# Side-chain changes in a minibinder against a Weissella confusa transcriptional regulator

The starting design was a 77-residue minibinder, modelled against a helix-turn-helix transcriptional regulator from Weissella confusa, or possibly one domain of it.

Target sequence: MGTQNLAERINEIRTEKNIAIDEIEAAGVSRSQYYRFIRGEASLTAVELWQIEMLFSISFSELMEGVAEKPYQLNIGELAQLPDADLIRERERVMAAYDEQRFPLGMQVMHVINIILARRQGIDYSDDVKALYDDFRKLKSFSLFEMRVTSLIGIDLTPKRFLTLYQKFIESV

Starting binder sequence: SMFFLLRLIERYLDRNASEMPKDKVEMIKELIKKAKTPEEVQVVSDEFFDLLLEVIEEQSGGGGFDFDSFLDELFND

Predicted complex (target, then binder):
Amino acid sequence: MGTQNLAERINEIRTEKNIAIDEIEAAGVSRSQYYRFIRGEASLTAVELWQIEMLFSISFSELMEGVAEKPYQLNIGELAQLPDADLIRERERVMAAYDEQRFPLGMQVMHVINIILARRQGIDYSDDVKALYDDFRKLKSFSLFEMRVTSLIGIDLTPKRFLTLYQKFIESV
Amino acid sequence: SMFFLLRLIERYLDRNASEMPKDKVEMIKELIKKAKTPEEVQVVSDEFFDLLLEVIEEQSGGGGFDFDSFLDELFND
């Protein structure tokens, strides 16, 4: 789990590698933009971030390893091993962290956690499965997130619904 | 990851076999046990897909469900 924001992480790597601000500027990120970025007063474009990654000789994965606030990456095995209290806390965290009007991810992870908890308790979770199904059937292809969630919920789907998601799953492998 | 697909199929069959032809479920489970290559995994996937289509068709046979429209949606998005 990372402990820094993105700007802190980038500047830490820069200083650890002894990379000068002149090199940042030569890579296409102006000196003023970089300073505003590390002060939290500006963001970088995606192209600027890629230029920094190339300059630093790091992958995006290496960059994000130290960052606390990053896109949620579902790990069903890790979630499934948590005690109920930790799952409840994680559910509260994701619902607070992701604006449901802008991002479907928080609600989707909430449904995943609800399903894990309900399976442990032997109670009904069909609404959570349906909500995830309704979201996923609209997609033409799956990324790793949908493949992982489909692997969790697939056993609870009717043959028709399972086959609908299965087709997207195998096309995405 | 191809063996991840086999696990998904097997878990689905284990949970849902009571609604399916037992002989075909057992045939697919035997294919899963023997599958070692991507080509053998594809055979499992194809047989499983066909099994689900049969189940869906049988479940829809008397009820006004439009099986042909379902197939069209499935393959033609």
């Amino acid at each position: 789990m990372g402990t820094q924001n993105l700007a802190e992480r980038i500047n830490e790597i820069r200083t650890e590698k002894n990379i000068a601000i002149d090199e940042i500027e030569a890579a296409g990120v102006s000196r003023s933009q970089y300073y505003r970025f590390i002060r939290g007063e500006a963001s970088l474009t995606a192209v600027e971030l890629w230029q920094i990654e190339m300059l630093f000789s790091i992958s995006f994965s290496e960059l994000m390893e130290g960052v606390a606030e990053k896109p949620y990456q579902l790990n069903i095995g890790e979630l499934a091993q948590l005690p109920d209290a930790d799952l409840i806390r994680e559910r509260e965290r994701v619902m607070a962290a992701y604006d449901e009007q802008r991002f479907p991810l928080g609600m989707q992870v909430m449904h995943v956690i609800n399903i894990i908890l309900a399976r442990r308790q032997g109670i009904d979770y069909s609404d959570d499965v349906k909500a995830l199904y309704d979201d996923f059937r609209k997609l033409k292809s799956f990324s790793l997130f949908e493949m992982r969630v489909t692997s969790l919920i697939g056993i609870d789907l009717t043959p028709k619904r399972f086959l609908t998601l299965y087709q997207k799953f195998i096309e995405s492998v | 990851s191809m063996f991840f697909l086999l696990r998904l199929i097997e878990r689905y069959l284990d949970r849902n076999a009571s609604e399916m032809p037992k002989d075909k479920v057992e045939m697919i489970k035997e294919l899963i046990k023997k599958a070692k290559t991507p080509e053998e995994v594809q055979v499992v996937s194809d047989e499983f897909f066909d099994l689900l289509l049969e189940v869906i068709e049988e479940q829809s046979g008397g009820g006004g469900f439009d099986f042909d429209s379902f197939l069209d949606e499935l393959f033609n998005d």

The binder's first helix lay along the target from Ser151 to Ile170, presenting Phe4, Leu5, Leu8, Ile9 and Tyr12 to a largely hydrophobic surface. Its third helix covered target Pro159, Phe162, Leu163 and Tyr166, while a loop and the fourth helix reached target Lys160 and Gln167.

All structures and binding changes described here were computational predictions, not experimental observations. Each mutant was compared with the parent sequence, meaning the best design up to that point.

## 1. L74I

The L74I mutation, in the fourth helix, was predicted to be neutral. Leu74 had rested on target Leu163 and Gln167, whereas the isomeric isoleucine met Thr164. Binder Arg11 also gained contact with target Ile155, and binder Ile56 lost Leu163. These exchanges apparently balanced, and the parent sequence was retained.

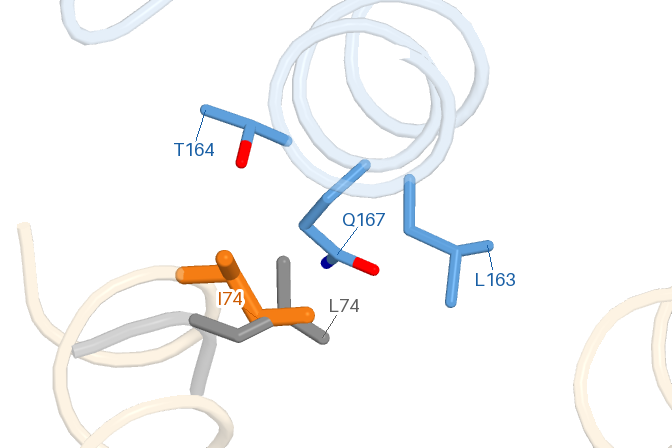
L74I beside target Leu163, Thr164 and Gln167, with the old side chain in gray, the new one in orange and target residues in blue. Throughout, dashed lines are the polar contacts of just the one model drawn; some don't hold up in repeat predictions, and the text doesn't count them.

## 2. F4H, L8Q, E19Q and S45A

With F4H, L8Q, E19Q and S45A, predicted affinity fell sharply, and the mutant was discarded. No reliable bound arrangement emerged. In the parent sequence, Phe4 and Leu8 had both leaned on target Phe169, Ser45 had hydrogen-bonded to target Tyr166, and Glu19 had only grazed target Pro159. Placing polar groups against an aromatic surface was a plausible cause, although no mutation was isolated.

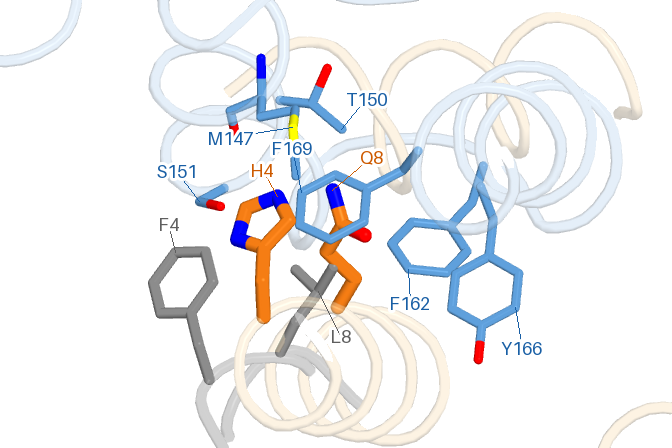
L8Q and F4H, superimposed on the parent complex, near target Ser151, Phe162 and Phe169.

## 3. F49M

F49M, in the third helix, was predicted to be beneficial and gave the new parent sequence. Phe49 had touched target Leu163 and Tyr166, while methionine kept only Tyr166. The contacts alone did not explain the gain, though a flexible hydrophobic chain may have fitted more easily than a rigid ring.

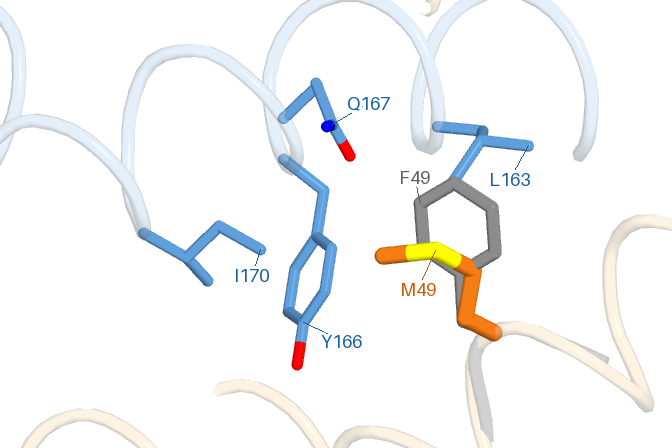
F49M with target Leu163, Tyr166, Gln167 and Ile170.

## 4. L8R

Predicted affinity was far lower for L8R, which was not kept. Leu8, in the first helix, had nestled against target Phe162 and Phe169, and with arginine the complex could not be modelled with confidence. A long, charged side chain was probably difficult to bury between these rings, consistent with the earlier mutant containing L8Q.

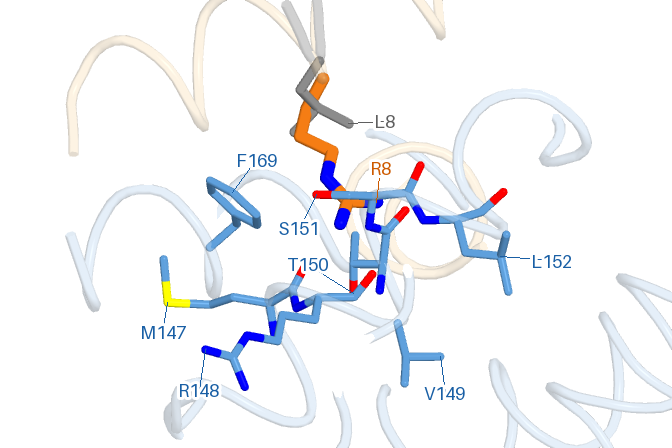
L8R, superimposed on the parent complex, near target Met147, Ser151 and Phe169.

## 5. L5Y

L5Y made the modelled interaction weaker, so leucine stayed. Leu5 had contacted target Tyr166, Phe169 and Ile170. Tyrosine kept the latter pair, reached Val173 and hydrogen-bonded to the Ile170 backbone, but left Tyr166. The new contacts at the edge of the site seemingly did not compensate for that lost packing.

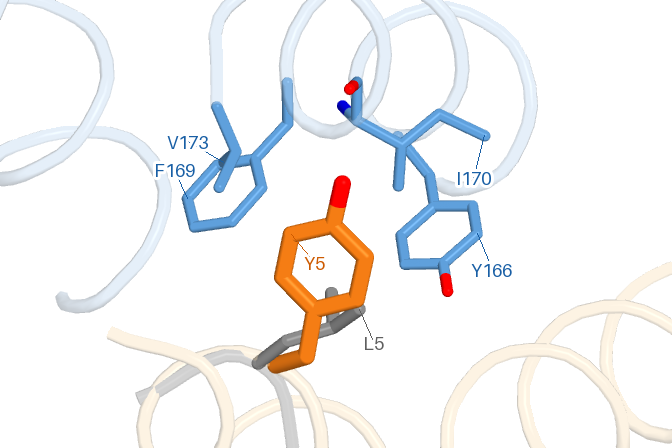
L5Y with target Tyr166, Phe169, Ile170 and Val173.

## 6. R15K, N16L, S45K and L74I

Predicted affinity rose with R15K, N16L, S45K and L74I, all of which were carried forward. Lys15 lacked the salt bridge that Arg15 had made with target Asp156, but stayed against Ile155 and hydrogen-bonded to its backbone. Asn16 had previously bonded to that backbone, whereas Leu16 made no lasting contact. Position 45 exchanged a hydrogen bond to target Tyr166 for packing on Ile170, presumably through the lysine's aliphatic stem. Position 74 shifted from target Leu163 to Thr164 while keeping Gln167.

Elsewhere, binder Arg11 bonded to the target Ser151 backbone, binder Gln59 reached Pro159, and binder Leu53 drew away from Leu163. Since L74I alone had been neutral, the gain probably involved the other mutations, whose shares could not be separated.

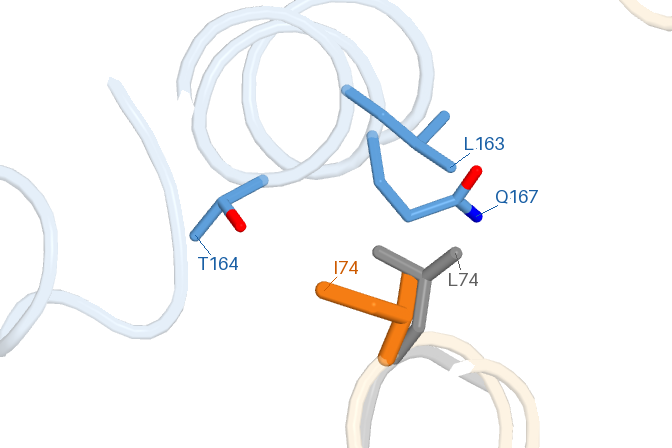
L74I with target Leu163, Thr164 and Gln167.

## 7. F4M, L5M, L8F and I74M

The combination of F4M, L5M, L8F and I74M was predicted to be strongly deleterious and was set aside. Position 4 traded target Arg148 for Met147 while keeping Phe169, and Met5 preserved the leucine's partners. Phe8 added target Thr150, Ser151 and Tyr166 to the existing Phe162 and Phe169. Position 74 moved from target Thr164 to Leu163, and binder Phe75 lost Gln167. The contacts offered no clear explanation, although the larger ring at position 8 may have crowded the interface.

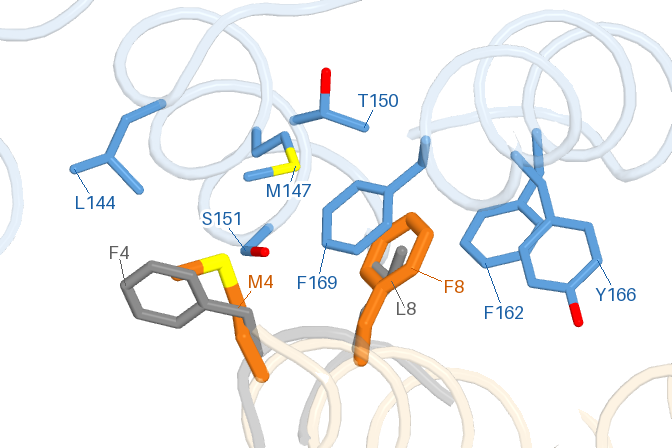
L8F and F4M among target Met147, Thr150, Ser151, Phe162, Tyr166 and Phe169.

## 8. F75K

F75K left predicted affinity essentially unchanged and was not adopted. Phe75, in the fourth helix, had lain against target Gln167, whereas lysine only brushed target Lys140 and Glu171. Binder Asp77 meanwhile formed a salt bridge with target Arg137. Either the ring contributed little or this new pairing offset its loss.

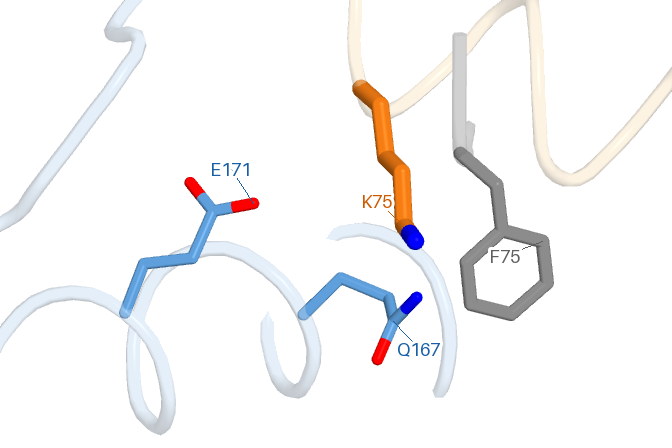
F75K near target Gln167 and Glu171, with the parent binder superimposed on the mutant complex.

## 9. R11Y

The modelled interaction became much weaker with R11Y, and arginine was retained. Arg11, in the first helix, had donated a hydrogen bond to the target Ser151 backbone, and the mutant had no dependable placement on the target. A stiff aromatic side chain probably could not reproduce the reach and bonding geometry of arginine.

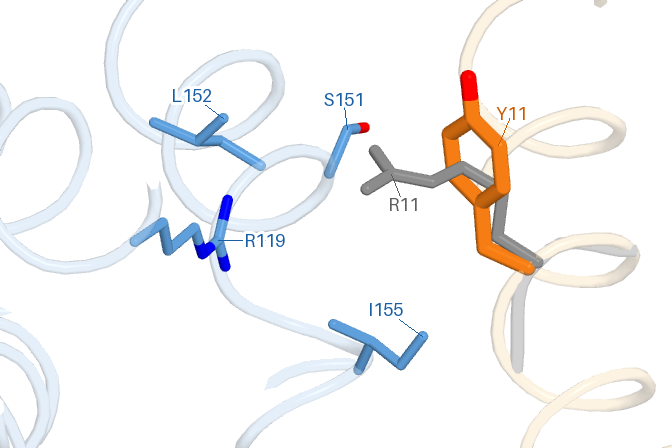
R11Y near target Arg119, Ser151, Leu152 and Ile155.

## 10. L5M, L8F, I9N and F70W

For L5M, L8F, I9N and F70W, predicted affinity was far lower, and the parent sequence stood. No trustworthy complex was obtained. Leu5, Leu8 and Ile9 had together covered target Phe162, Tyr166, Phe169 and Ile170, while Phe70 had met target Lys160 and Leu163. The recurrence of L5M and L8F from mutant 7 cast suspicion on that pair, but a polar residue at position 9 or added bulk at position 70 could also have contributed.

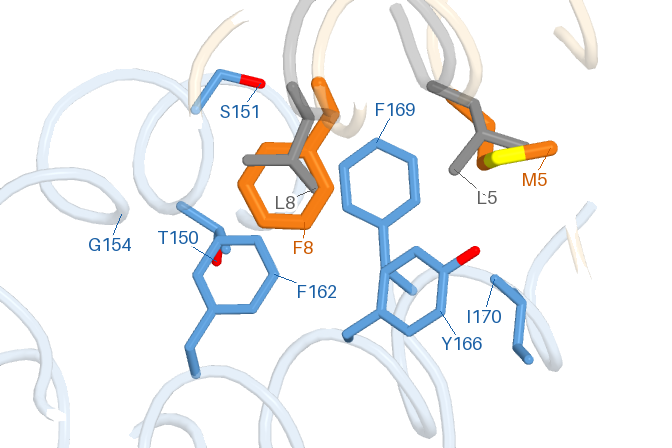
L8F and L5M near target Phe162, Tyr166, Phe169 and Ile170.

## 11. L5S, Y12E, K15R and F65Y

L5S, Y12E, K15R and F65Y brought a large fall in predicted affinity and were dropped. The binding mode was left uncertain. Tyr12 had lain over target Gly154, Ile155 and Phe162 and hydrogen-bonded to the Leu157 backbone, a dual role for which glutamate was poorly suited. Serine likewise offered little of the hydrophobic surface of Leu5. These seemed likelier causes than restoring Arg15 beside target Ile155 or adding a hydroxyl to Phe65 beside target Lys160.

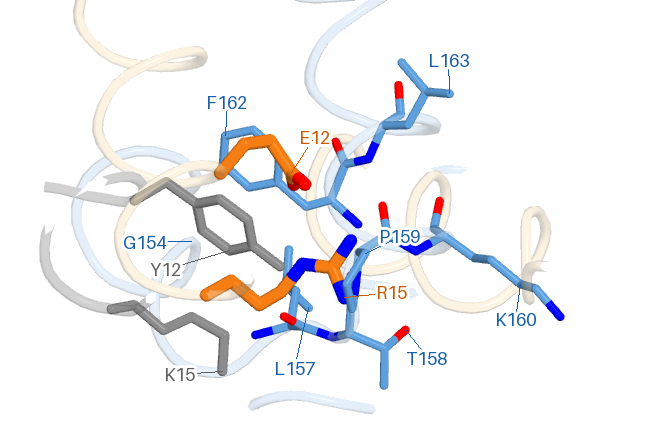
Y12E and K15R, superimposed on the parent complex, near target Gly154, Leu157, Pro159 and Phe162.

## 12. F4M, S60E, F70D and D77N

The modelled interaction grew stronger with F4M, S60E, F70D and D77N, and this mutant became the parent sequence. Met4 kept the phenylalanine's contacts with target Arg148 and Phe169 and added Leu144 and Met147. Asp70 gave up target Leu163 but stayed against Lys160, now forming a salt bridge. Positions 60 and 77 had made no persistent contact before; Glu60 now grazed target Lys160, and Asn77 made a backbone hydrogen bond with target Lys168. Binder Ile74 gained Leu163 and lost Gln167.

Both the extended packing and the charge pairing were plausible contributors. F4M had also appeared in mutant 7, so its value could not be judged apart from the accompanying mutations.

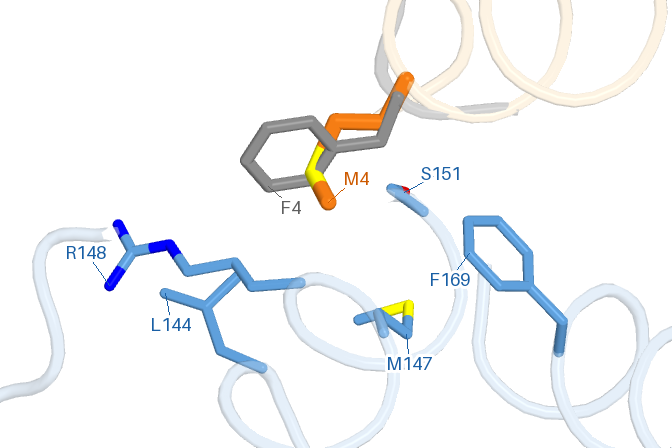
F4M with target Leu144, Met147, Arg148, Ser151 and Phe169.

## 13. F48Y, L53F, V55I and F65L

Together, F48Y, L53F, V55I and F65L were predicted to be highly deleterious, and none was kept. Tyr48 remained on target Phe162 and Tyr166, Ile55 remained on Pro159, and Phe53 engaged Leu163 more fully than leucine had. Leu65, however, lost target Lys160. Neighbouring contacts also shifted: binder Met49 left Leu163, binder Leu52 moved from Pro159 to Tyr166, and binder Tyr12 and Lys45 gained hydrogen bonds. Enlarging several side chains may have disturbed the seating of the third helix.

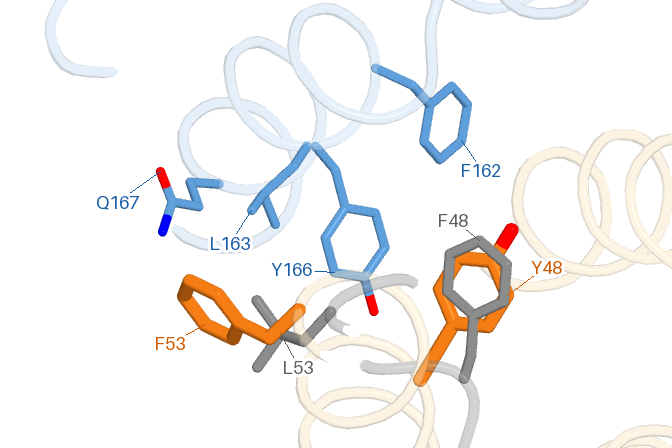
F48Y and L53F with target Phe162, Leu163, Tyr166 and Gln167.

## 14. L52H

Predicted affinity dropped steeply with L52H, which was rejected. Like leucine, histidine contacted target Pro159, Phe162 and Leu163. It also hydrogen-bonded to the Pro159 backbone, and binder Glu60 gained a salt bridge with target Lys160. The cost of burying a polar ring among hydrophobic residues probably outweighed these additions.

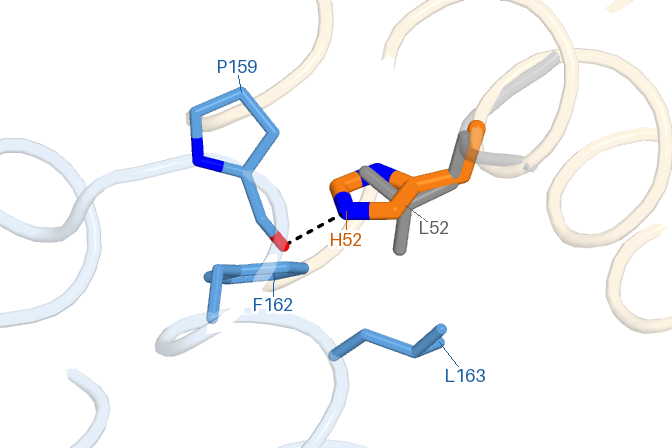
L52H with target Pro159, Phe162 and Leu163.

## 15. R11V, L53D, I56S and F65Y

With R11V, L53D, I56S and F65Y, predicted affinity was much lower, and the parent sequence was retained. No convincing complex was modelled. Valine could not supply the hydrogen bond from Arg11 to target Ser151, and serine removed much of the side chain with which Ile56 had covered target Pro159, Lys160 and Leu163. Asp53 introduced a charge where leucine had skimmed target Leu163, while F65Y altered the ring beside Lys160. Any of these could have contributed.

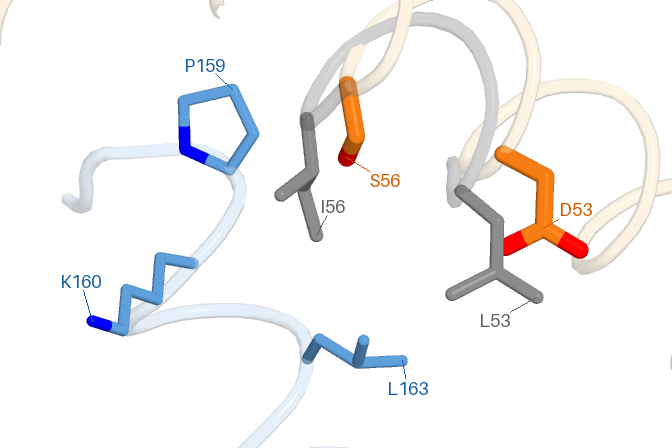
I56S and L53D near target Pro159, Lys160 and Leu163.

## The final design and the preferences of the target

Mutant 12 was the best design overall, with a confidently modelled interface and a far higher predicted affinity than the start. It carried F4M, R15K, N16L, S45K, F49M, S60E, F70D, L74I and D77N.

Final binder sequence: SMFMLLRLIERYLDKLASEMPKDKVEMIKELIKKAKTPEEVQVVKDEFMDLLLEVIEEQEGGGGFDFDSDLDEIFNN

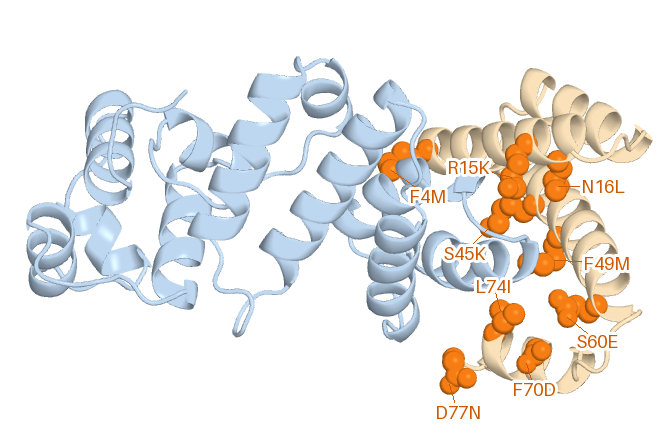
The final complex, with the target in pale blue, the binder in pale orange and side chains differing from the start as orange spheres.

The predictions favored a closely fitted hydrophobic surface over target Pro159, Phe162, Leu163, Tyr166, Phe169 and Ile170. Single mutations supported leucine at binder positions 5, 8 and 52, methionine at 49, and arginine at 11, where it reached the target Ser151 backbone. Evidence for keeping Ile9, Tyr12, Phe48, Ile56 and Phe65 came only from combined mutants, as did support for Met4 near target Met147, Lys15 at Ile155, Lys45 at Ile170 and Asp70 opposite Lys160. Binder positions 74 and 75 appeared more tolerant.

The predictions disfavored polar or charged groups at binder positions 8 and 52, tyrosine at 5 or 11, and, less certainly, a larger ring at 8. Charges were best placed at the rim, and extra hydrogen bonds did not make up for a poorer hydrophobic fit in the centre.